User: The target is a CBS domain-containing protein from Microcoleaceae, possibly just one domain of it.

Target sequence: MSTTIYDNQHLLEQAIDLKPPVLPPDTPLKVAIAAMTEASASCVLIAFERQPIGILTERDVVEITASEIPLAGLTISEVMTQQDI

Starting nanobody, numbered sequentially along the chain: QVQLVESGGGLVQAGGSLRLSCAASGRTSSIKVMGWFRQAPGKEREIVGAIYWRIGRTYYADSVRGRVTISRDYAQNTVYLQMNSLKPEDTAVYYCAASDRFVDLWSLETSPDVYWGQGTQVTVSS

Backbone model:
């Protein structure tokens, strides 16, 4: 069966129901990647004092791992896209 | 959606020093990498160096290694290029660049989403 195009709001609601991990900014990158995998999520959200401050996506992770940047010692705050709040 | 404005260029004697600045404005929250390039008359543009914006790790081209330093100021969204021991062959237009993608620093200009400044002239007299 081919996938049909659904309303974007419906697809976003299903993605929200998968509940991407919400992690503090000092979380090690490797821990965040494991959390993404465990939750079957395409991103993690970064929150500080219950405020969302950024997002890290699968694409970011792919780009980091395809580069020569060592994963050890990186936190998600160092690699996230910061929210404009 | 990102604008980059270089400043600090000018005329300097060989052996002298100069500090270039590049201020970023607009949608700067996605910037992952910033860097400096230069283009001398009749030559292809070449990388001088680059920095992972939040990580802070730097890369410098062999032709300038030991003579330049890249630093950043988060509050001002500004990257700096400090150049010392300048030589006449450093004469060029210097360009600031930024990318929204993680790429190896030495290949920044091949990133799909590279923003460029207008450039600032550095002239080193003998």
């Amino acid at each position: 069966m081919s996938t049909t195009i659904y309303d974007n709001q419906h697809l976003l609601e299903q993605a929200i129901d998968l509940k991407p991990p919400v992690l503090p900014p000092d979380t090690p990158l490797k821990v965040a990647i494991a959390a993404m995998t465990e939750a079957s999520a395409s991103c993690v959200l970064i929150a500080f004092e219950r405020q969302p401050i950024g997002i890290l996506t699968e694409r970011d992770v792919v780009e980091i791992t395809a580069s020569e940047i060592p994963l050890a010692g990186l936190t998600i705050s160092e690699v996230m896209t910061q929210q404009d709040i | 959606q990102v604008q980059l404005v270089e400043s600090g260029g000018g005329l300097v004697q060989a052996g002298g020093s100069l500090r270039l600045s590049c201020a970023a404005s607009g949608r700067t929250s996605s910037i992952k990498v910033m860097g400096w390039f230069r283009q001398a008359p009749g030559k292809e543009r070449e990388i001088v160096g680059a920095i992972y914006w939040r990580i802070g790790r730097t890369y410098y081209a062999d032709s300038v290694r030991g003579r330049v330093t890249i630093s950043r100021d988060y509050a001002q969204n500004t990257v700096y290029l400090q150049m010392n021991s300048l030589k006449p062959e450093d004469t060029a237009v210097y360009y600031c660049a930024a990318s929204d993608r993680f790429v190896d620093l030495w290949s920044l200009e091949t990133s799909p989403d590279v923003y460029w400044g207008q450039g600032t002239q550095v002239t080193v007299s003998s």

Advisor: All structures and binding changes here are computed, not measured, and reflect how a prediction model rates each variant's interface.

User: The first round is R101Q. The binder's Arg101, in CDR3, forms a salt bridge with the target's Glu63 and lies against the like-charged Arg59. Does the change cost us any predicted binding?

Advisor: Yes, a great deal. No reliable pose emerges, so any reason is tentative, but glutamine may be a poor substitute for arginine's hold on Glu63.

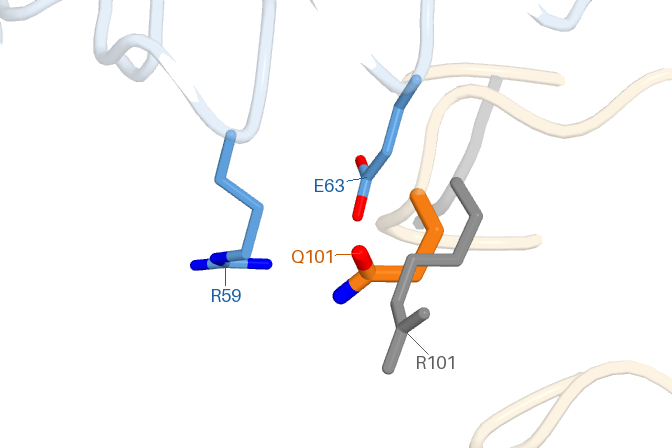
R101Q near Arg59 and Glu63, with the old side chain in gray, the new one in orange and target residues in blue. Each close-up shows one of several predicted models, with close polar atoms joined by dashes; a bond that most other predictions lack is treated as absent in the text.

User: The binder's Phe102, also in CDR3, nestles against the target's helical Glu63, Ile64 and Val79, and its backbone hydrogen-bonds to Glu63. Is F102Y a help, a hindrance or neither?

Advisor: Neither, by prediction, so Phe102 stays. Tyrosine keeps those contacts and adds a hydrogen bond to Val79's backbone. The shared aromatic ring probably does the work.

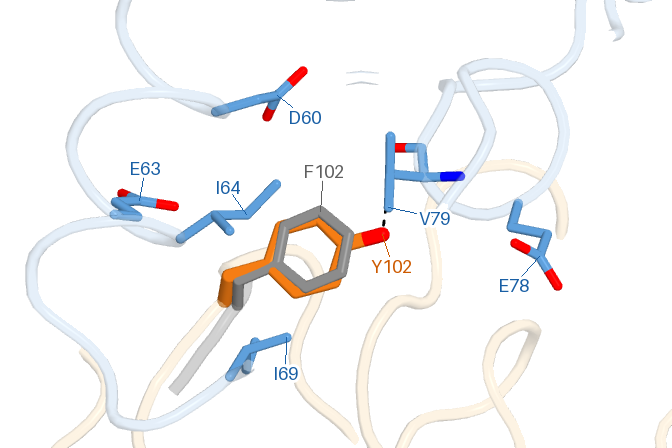
F102Y among the target's Glu63, Ile64 and Val79.

User: R101Y puts an aromatic ring in place of the arginine paired with the target's Glu63. Is that an improvement or a regression?

Advisor: A large predicted regression, with no dependable pose. Tyrosine gives up the salt bridge, and its long, rigid ring may fit badly here.

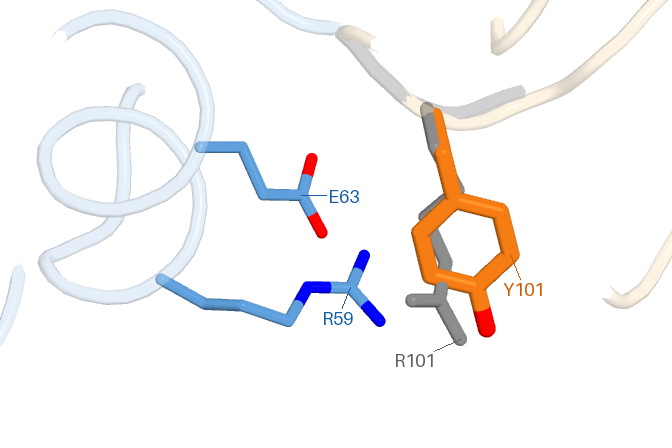
R101Y beside the target's Arg59 and Glu63.

User: R101E reverses the charge lying between the target's Arg59 and Glu63. Do we pay for that?

Advisor: Yes, predicted binding falls sharply and the binder cannot be placed with confidence. Glutamate could in principle pair with Arg59, but repulsion from Glu63 probably matters more.

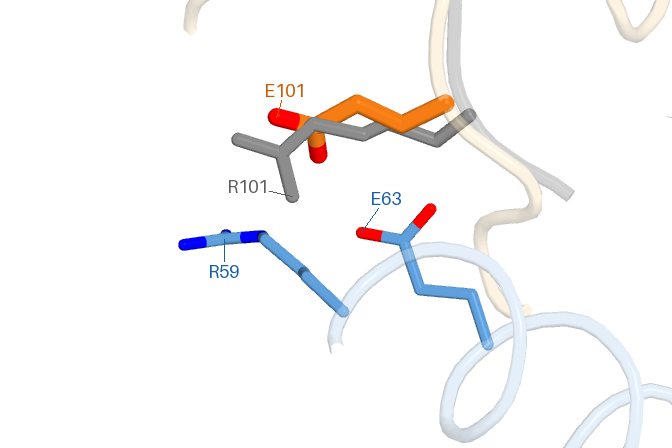
R101E with the target's Arg59 and Glu63.

User: What is your verdict on R101H, replacing that same salt-bridging arginine with histidine?

Advisor: A help, the model says, and it becomes the best design so far. His101 rests against the target's Glu63 and hydrogen-bonds to it, while the close approach to Arg59 disappears. A compact, mostly neutral ring seems to hold the acid without repelling its positive neighbour.

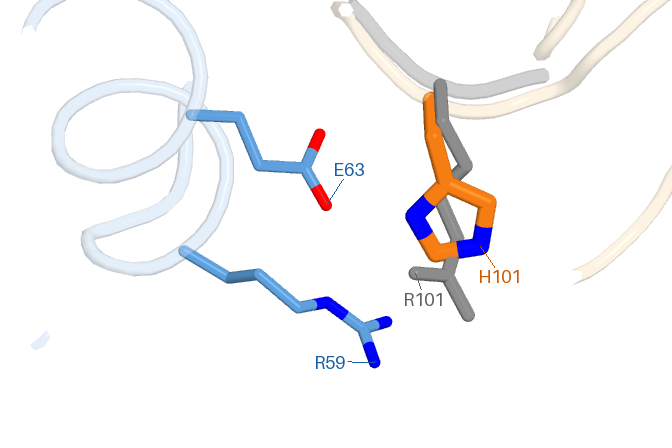
R101H alongside the target's Arg59 and Glu63.

User: The binder's Asp104, in CDR3, touches the target's Ser67 and hydrogen-bonds to the backbone of Glu68. Does D104K improve on the His101 design or set it back?

Advisor: It improves predicted binding and is carried forward. Lys104 lies along both residues and forms a salt bridge with Glu68, and the backbones of binder residues 102 to 104 now hydrogen-bond to Ser67. The binder's Trp106 leaves Glu68 and its Phe102 leaves the target's Asp60, but giving Glu68 an opposite charge apparently outweighs that.

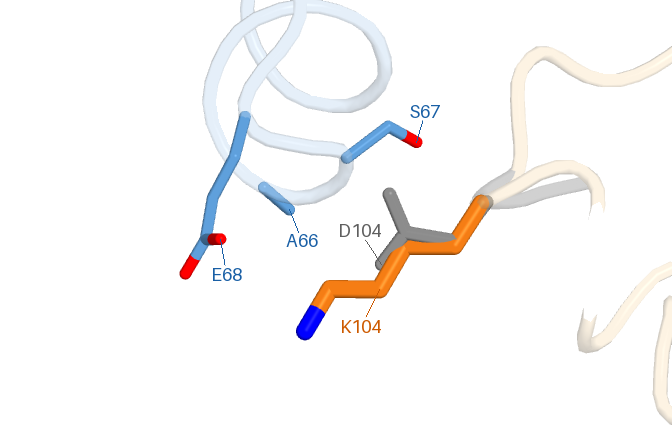
D104K by the target's Ser67 and Glu68.

User: In CDR2, the binder's Arg54 leans on the target's Glu78 and hydrogen-bonds to Gln82 and the backbone of Ser77. Does R54P cost us anything?

Advisor: Yes, the predicted loss is large. Proline still touches Glu78, but the hydrogen bonds go, and the binder's Lys104 stops packing against Glu68. Proline has neither arginine's reach nor its donors, and may also constrain the loop.

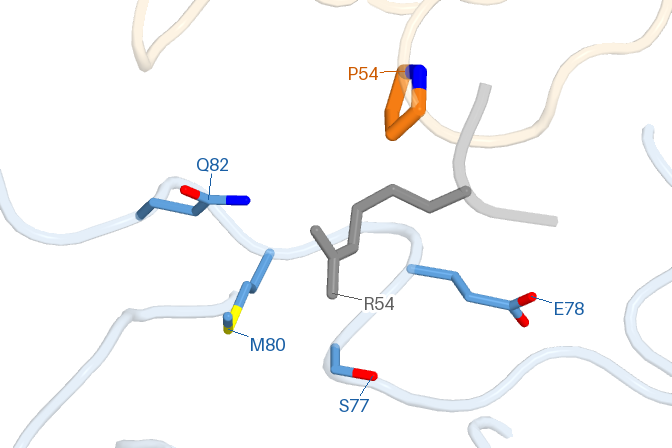
R54P near the target's Ser77, Glu78 and Gln82.

User: The binder's Phe102 sits on the target's Glu63, Ile64 and Val79, with backbone bonds to Glu63 and Ser67. Does F102L help or hinder?

Advisor: It hinders badly in the prediction, leaving no trustworthy pose. Leucine is hydrophobic too, so this patch probably needs a broad, flat ring.

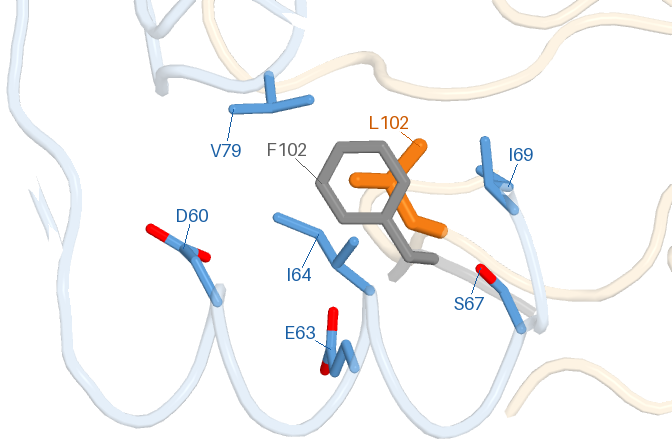
F102L amid the target's Glu63, Ile64, Ser67 and Val79.

User: The binder's Ser29, in CDR1, touches the target's Gln82 and hydrogen-bonds to its backbone. Is S29G a step forward or back?

Advisor: A predicted step forward, so it joins His101 and Lys104 in the best design so far. Gly29 bonds backbone to backbone with Gln82, perhaps because dropping the side chain lets the chains approach. The gain comes despite lost backbone hydrogen bonds between the binder's Lys32 and the target's Met80, and between Lys104 and Ser67.

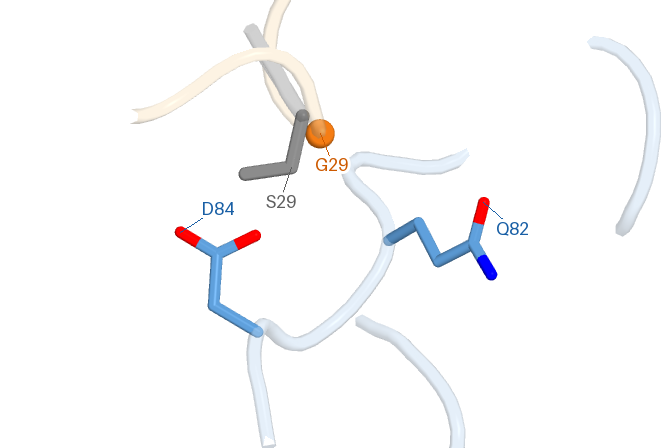
S29G next to the target's Gln82 and Asp84.

User: The binder's Phe102 now covers the target's Ile69 as well as Glu63, Ile64 and Val79. Is any binding lost with F102V?

Advisor: Yes, the model predicts a steep drop and finds no convincing pose. Valine is probably too small to span that surface.

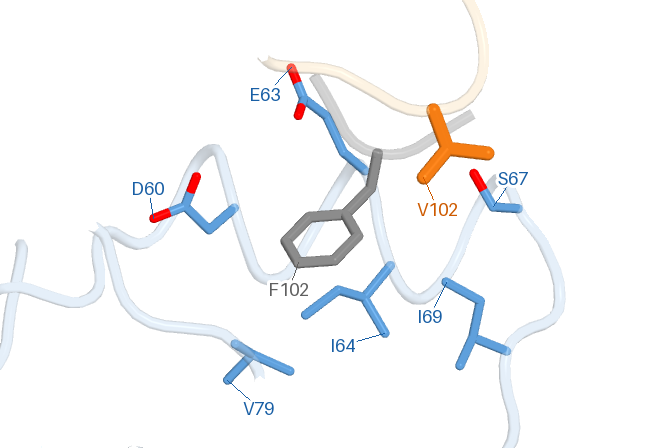
F102V laid onto the earlier design's pose, with the target's Glu63, Ile64, Ile69 and Val79.

User: And your verdict on F102I, putting isoleucine where the ring meets those same residues?

Advisor: A major predicted hindrance, again without a reliable pose. Leucine, valine and isoleucine all fare poorly while tyrosine holds, which suggests that aromatic shape and size matter beyond hydrophobicity.

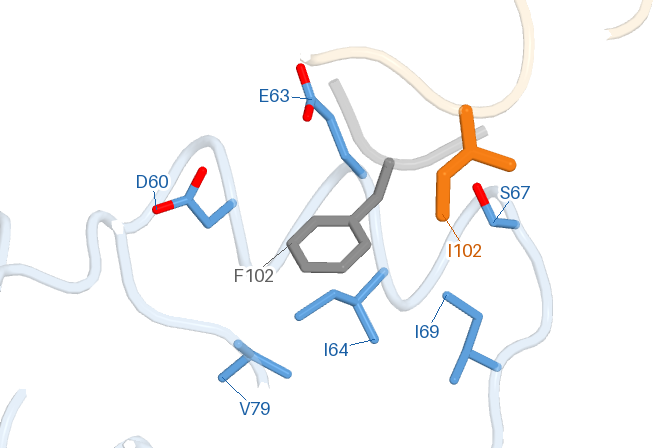
F102I superimposed on the earlier design's pose, near the target's Glu63, Ile64, Ile69 and Val79.

User: The binder's His101 both touches and hydrogen-bonds to the target's Glu63. Is H101S an improvement or a regression?

Advisor: A large regression in predicted binding. Serine keeps the hydrogen bond but not the packing, and the interface shifts. The binder's Phe102 and Val103 release the target's Ser67, Phe102 leaves Ile69, and Lys104 nears the like-charged Arg59. Lys32 gains a salt bridge to the target's Asp60 and Val103 meets Glu63, evidently without compensating. A hydrogen bond alone seems insufficient at position 101.

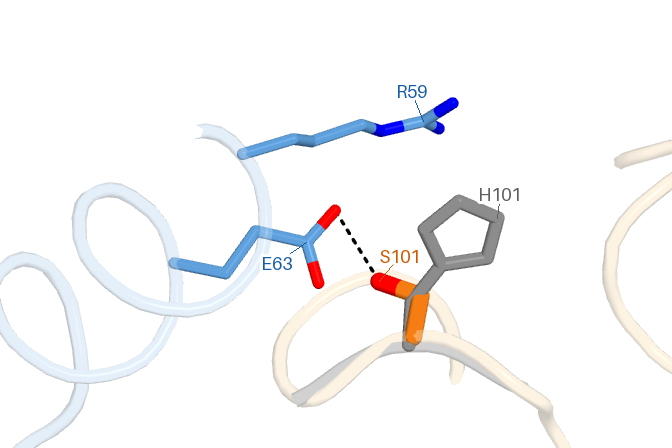
H101S facing the target's Arg59 and Glu63.

User: The binder's Arg57, in CDR2, only grazes the target's loop residues Ile69, Pro70, Ala72 and Leu74. Does R57S cost us anything?

Advisor: No, predicted binding holds, though with no gain the change is not kept. Serine makes no lasting contact, and the binder's Lys104 regains its backbone bond to Ser67. The arginine probably contributes little.

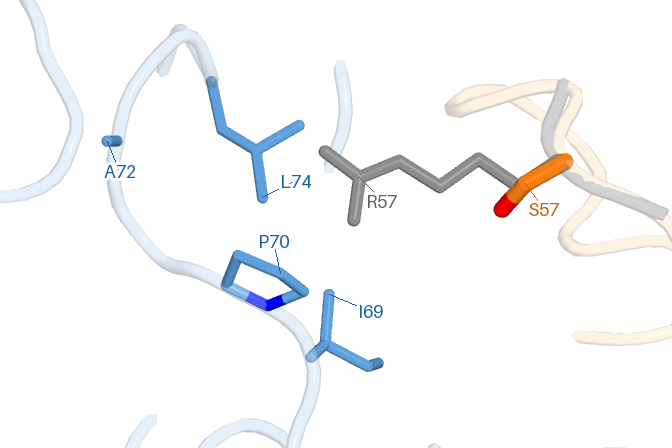
R57S near the target's Ile69, Pro70, Ala72 and Leu74.

User: The binder's Tyr52, also in CDR2, rests on the target's Ile69. Is Y52F a help or a hindrance?

Advisor: A severe hindrance, as modelled. Phe52 touches Ser67 and Ile69, and the binder's Ile55 also reaches Ile69, but Phe102 loses its hold on both target residues. The hydroxyl has no evident target partner, so the contacts don't fully explain this; it may help position the binder's loops.

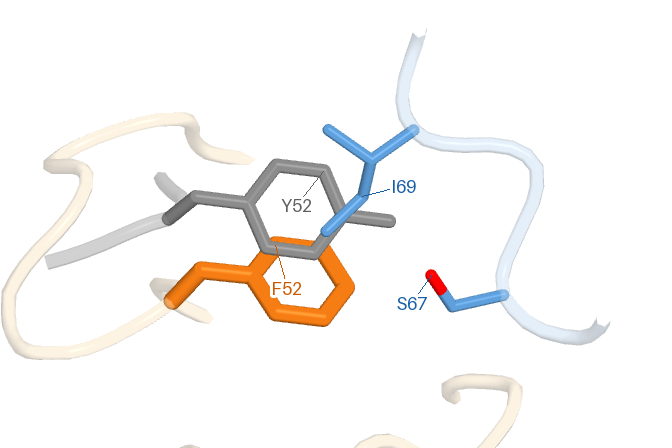
Y52F against the target's Ser67 and Ile69.

User: R57M replaces the arginine that skims the target from Ile69 to Leu74. Is it better or worse than the best design so far?

Advisor: Neither; it is predicted to perform on par, and Arg57 stays. Methionine just brushes Pro70, which again suggests a peripheral position.

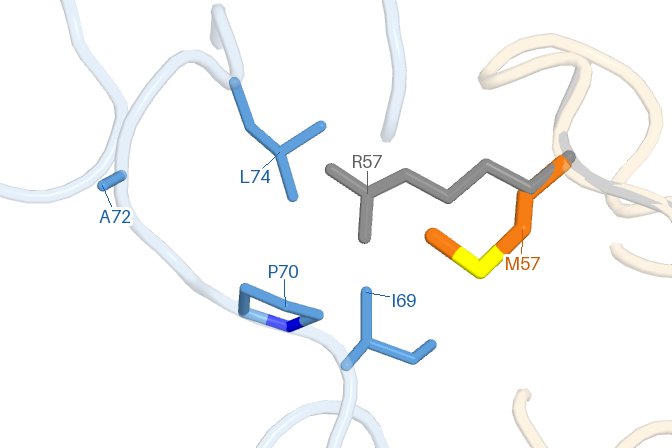
R57M beside the target's Ile69, Pro70, Ala72 and Leu74.

User: The binder's Lys32, in CDR1, hydrogen-bonds to the target's Thr81. Does K32W cost us binding?

Advisor: Yes, heavily, by prediction, and no credible pose remains. A bulky, rigid tryptophan may not fit where the slender lysine reaches Thr81.

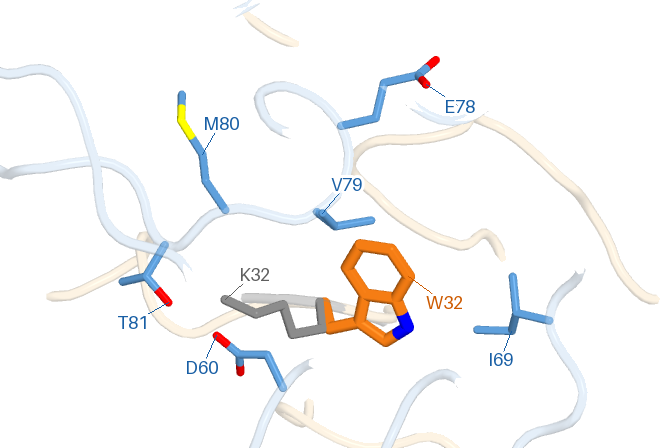
K32W laid onto the earlier design's pose, near the target's Val79, Met80 and Thr81.

User: The binder's Gly29 pairs its backbone with that of the target's Gln82. What is your verdict on G29H?

Advisor: A large predicted hindrance. Histidine touches the target's Asp84, but the Gln82 bond is gone and the binder's Phe102 slips off Ile69. With glycine ahead of serine and histidine far behind, bulk here probably holds the backbones apart.

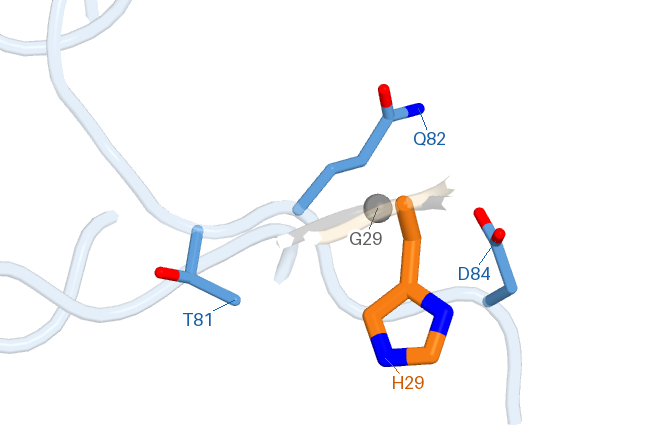
G29H by the target's Gln82 and Asp84.

User: The binder's Ser30, in CDR1, hardly reaches the target's Thr81. Is S30R an improvement or a regression?

Advisor: Neither; predicted binding is about level, so Ser30 stays. Arginine settles against Thr81, and the binder's Lys32 and Lys104 recover their bonds to the target's Met80 and Ser67. Extra contacts need not raise predicted affinity.

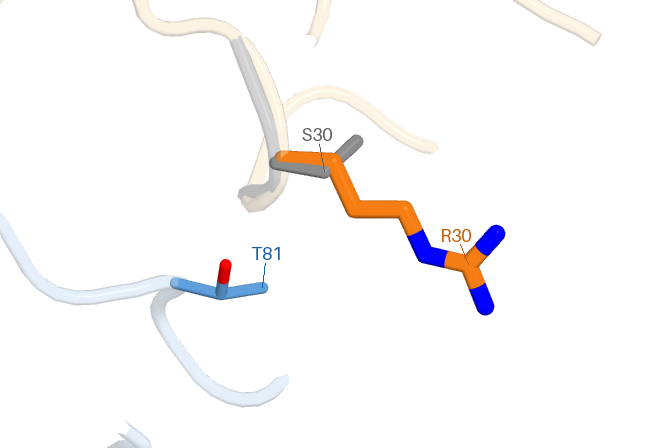
S30R next to the target's Thr81.

User: Which design comes out best overall?

Advisor: S29G+R101H+D104K, which has a confidently modelled interface and is predicted to bind far better than the starting nanobody.

Its sequence is: QVQLVESGGGLVQAGGSLRLSCAASGRTGSIKVMGWFRQAPGKEREIVGAIYWRIGRTYYADSVRGRVTISRDYAQNTVYLQMNSLKPEDTAVYYCAASDHFVKLWSLETSPDVYWGQGTQVTVSS

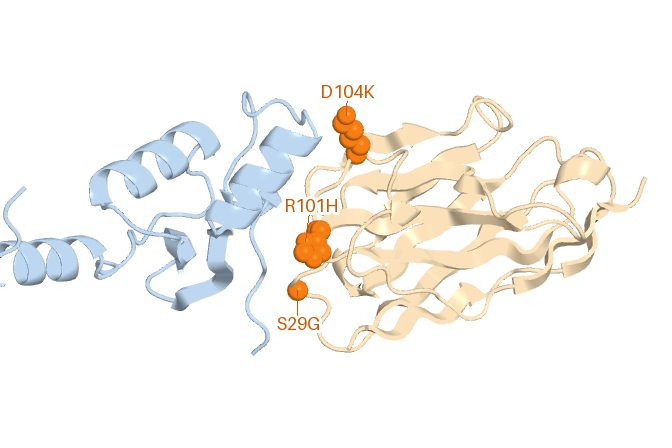
The whole final complex, with the target in pale blue, the binder in pale orange and the side chains that differ from the start as orange spheres.

User: What does this target want from a binder?

Advisor: In CDR3, the predictions favor an aromatic ring at 102, phenylalanine or tyrosine, over the target's Glu63, Ile64 and Val79. They favor histidine at 101 against Glu63, with arginine second, and lysine at 104 to pair with Glu68, while the loop's backbone holds Ser67.

In CDR2, they favor keeping Tyr52 on the target's Ile69 and Arg54 reaching Glu78 and Gln82. The binder's Ile55 covers Leu74, Glu78 and Val79, though it is never varied. In CDR1, they favor glycine at 29 for backbone pairing with Gln82, and Lys32 for Thr81. The binder's Arg27, also untested, forms a salt bridge with the target's Asp84. Positions 30 and 57 tolerate the changes tried.

The predictions argue against aliphatic side chains at 102, against glutamine, tyrosine, glutamate or serine at 101, and against proline at 54, removing the hydroxyl at 52, or adding bulky rings at 29 or 32.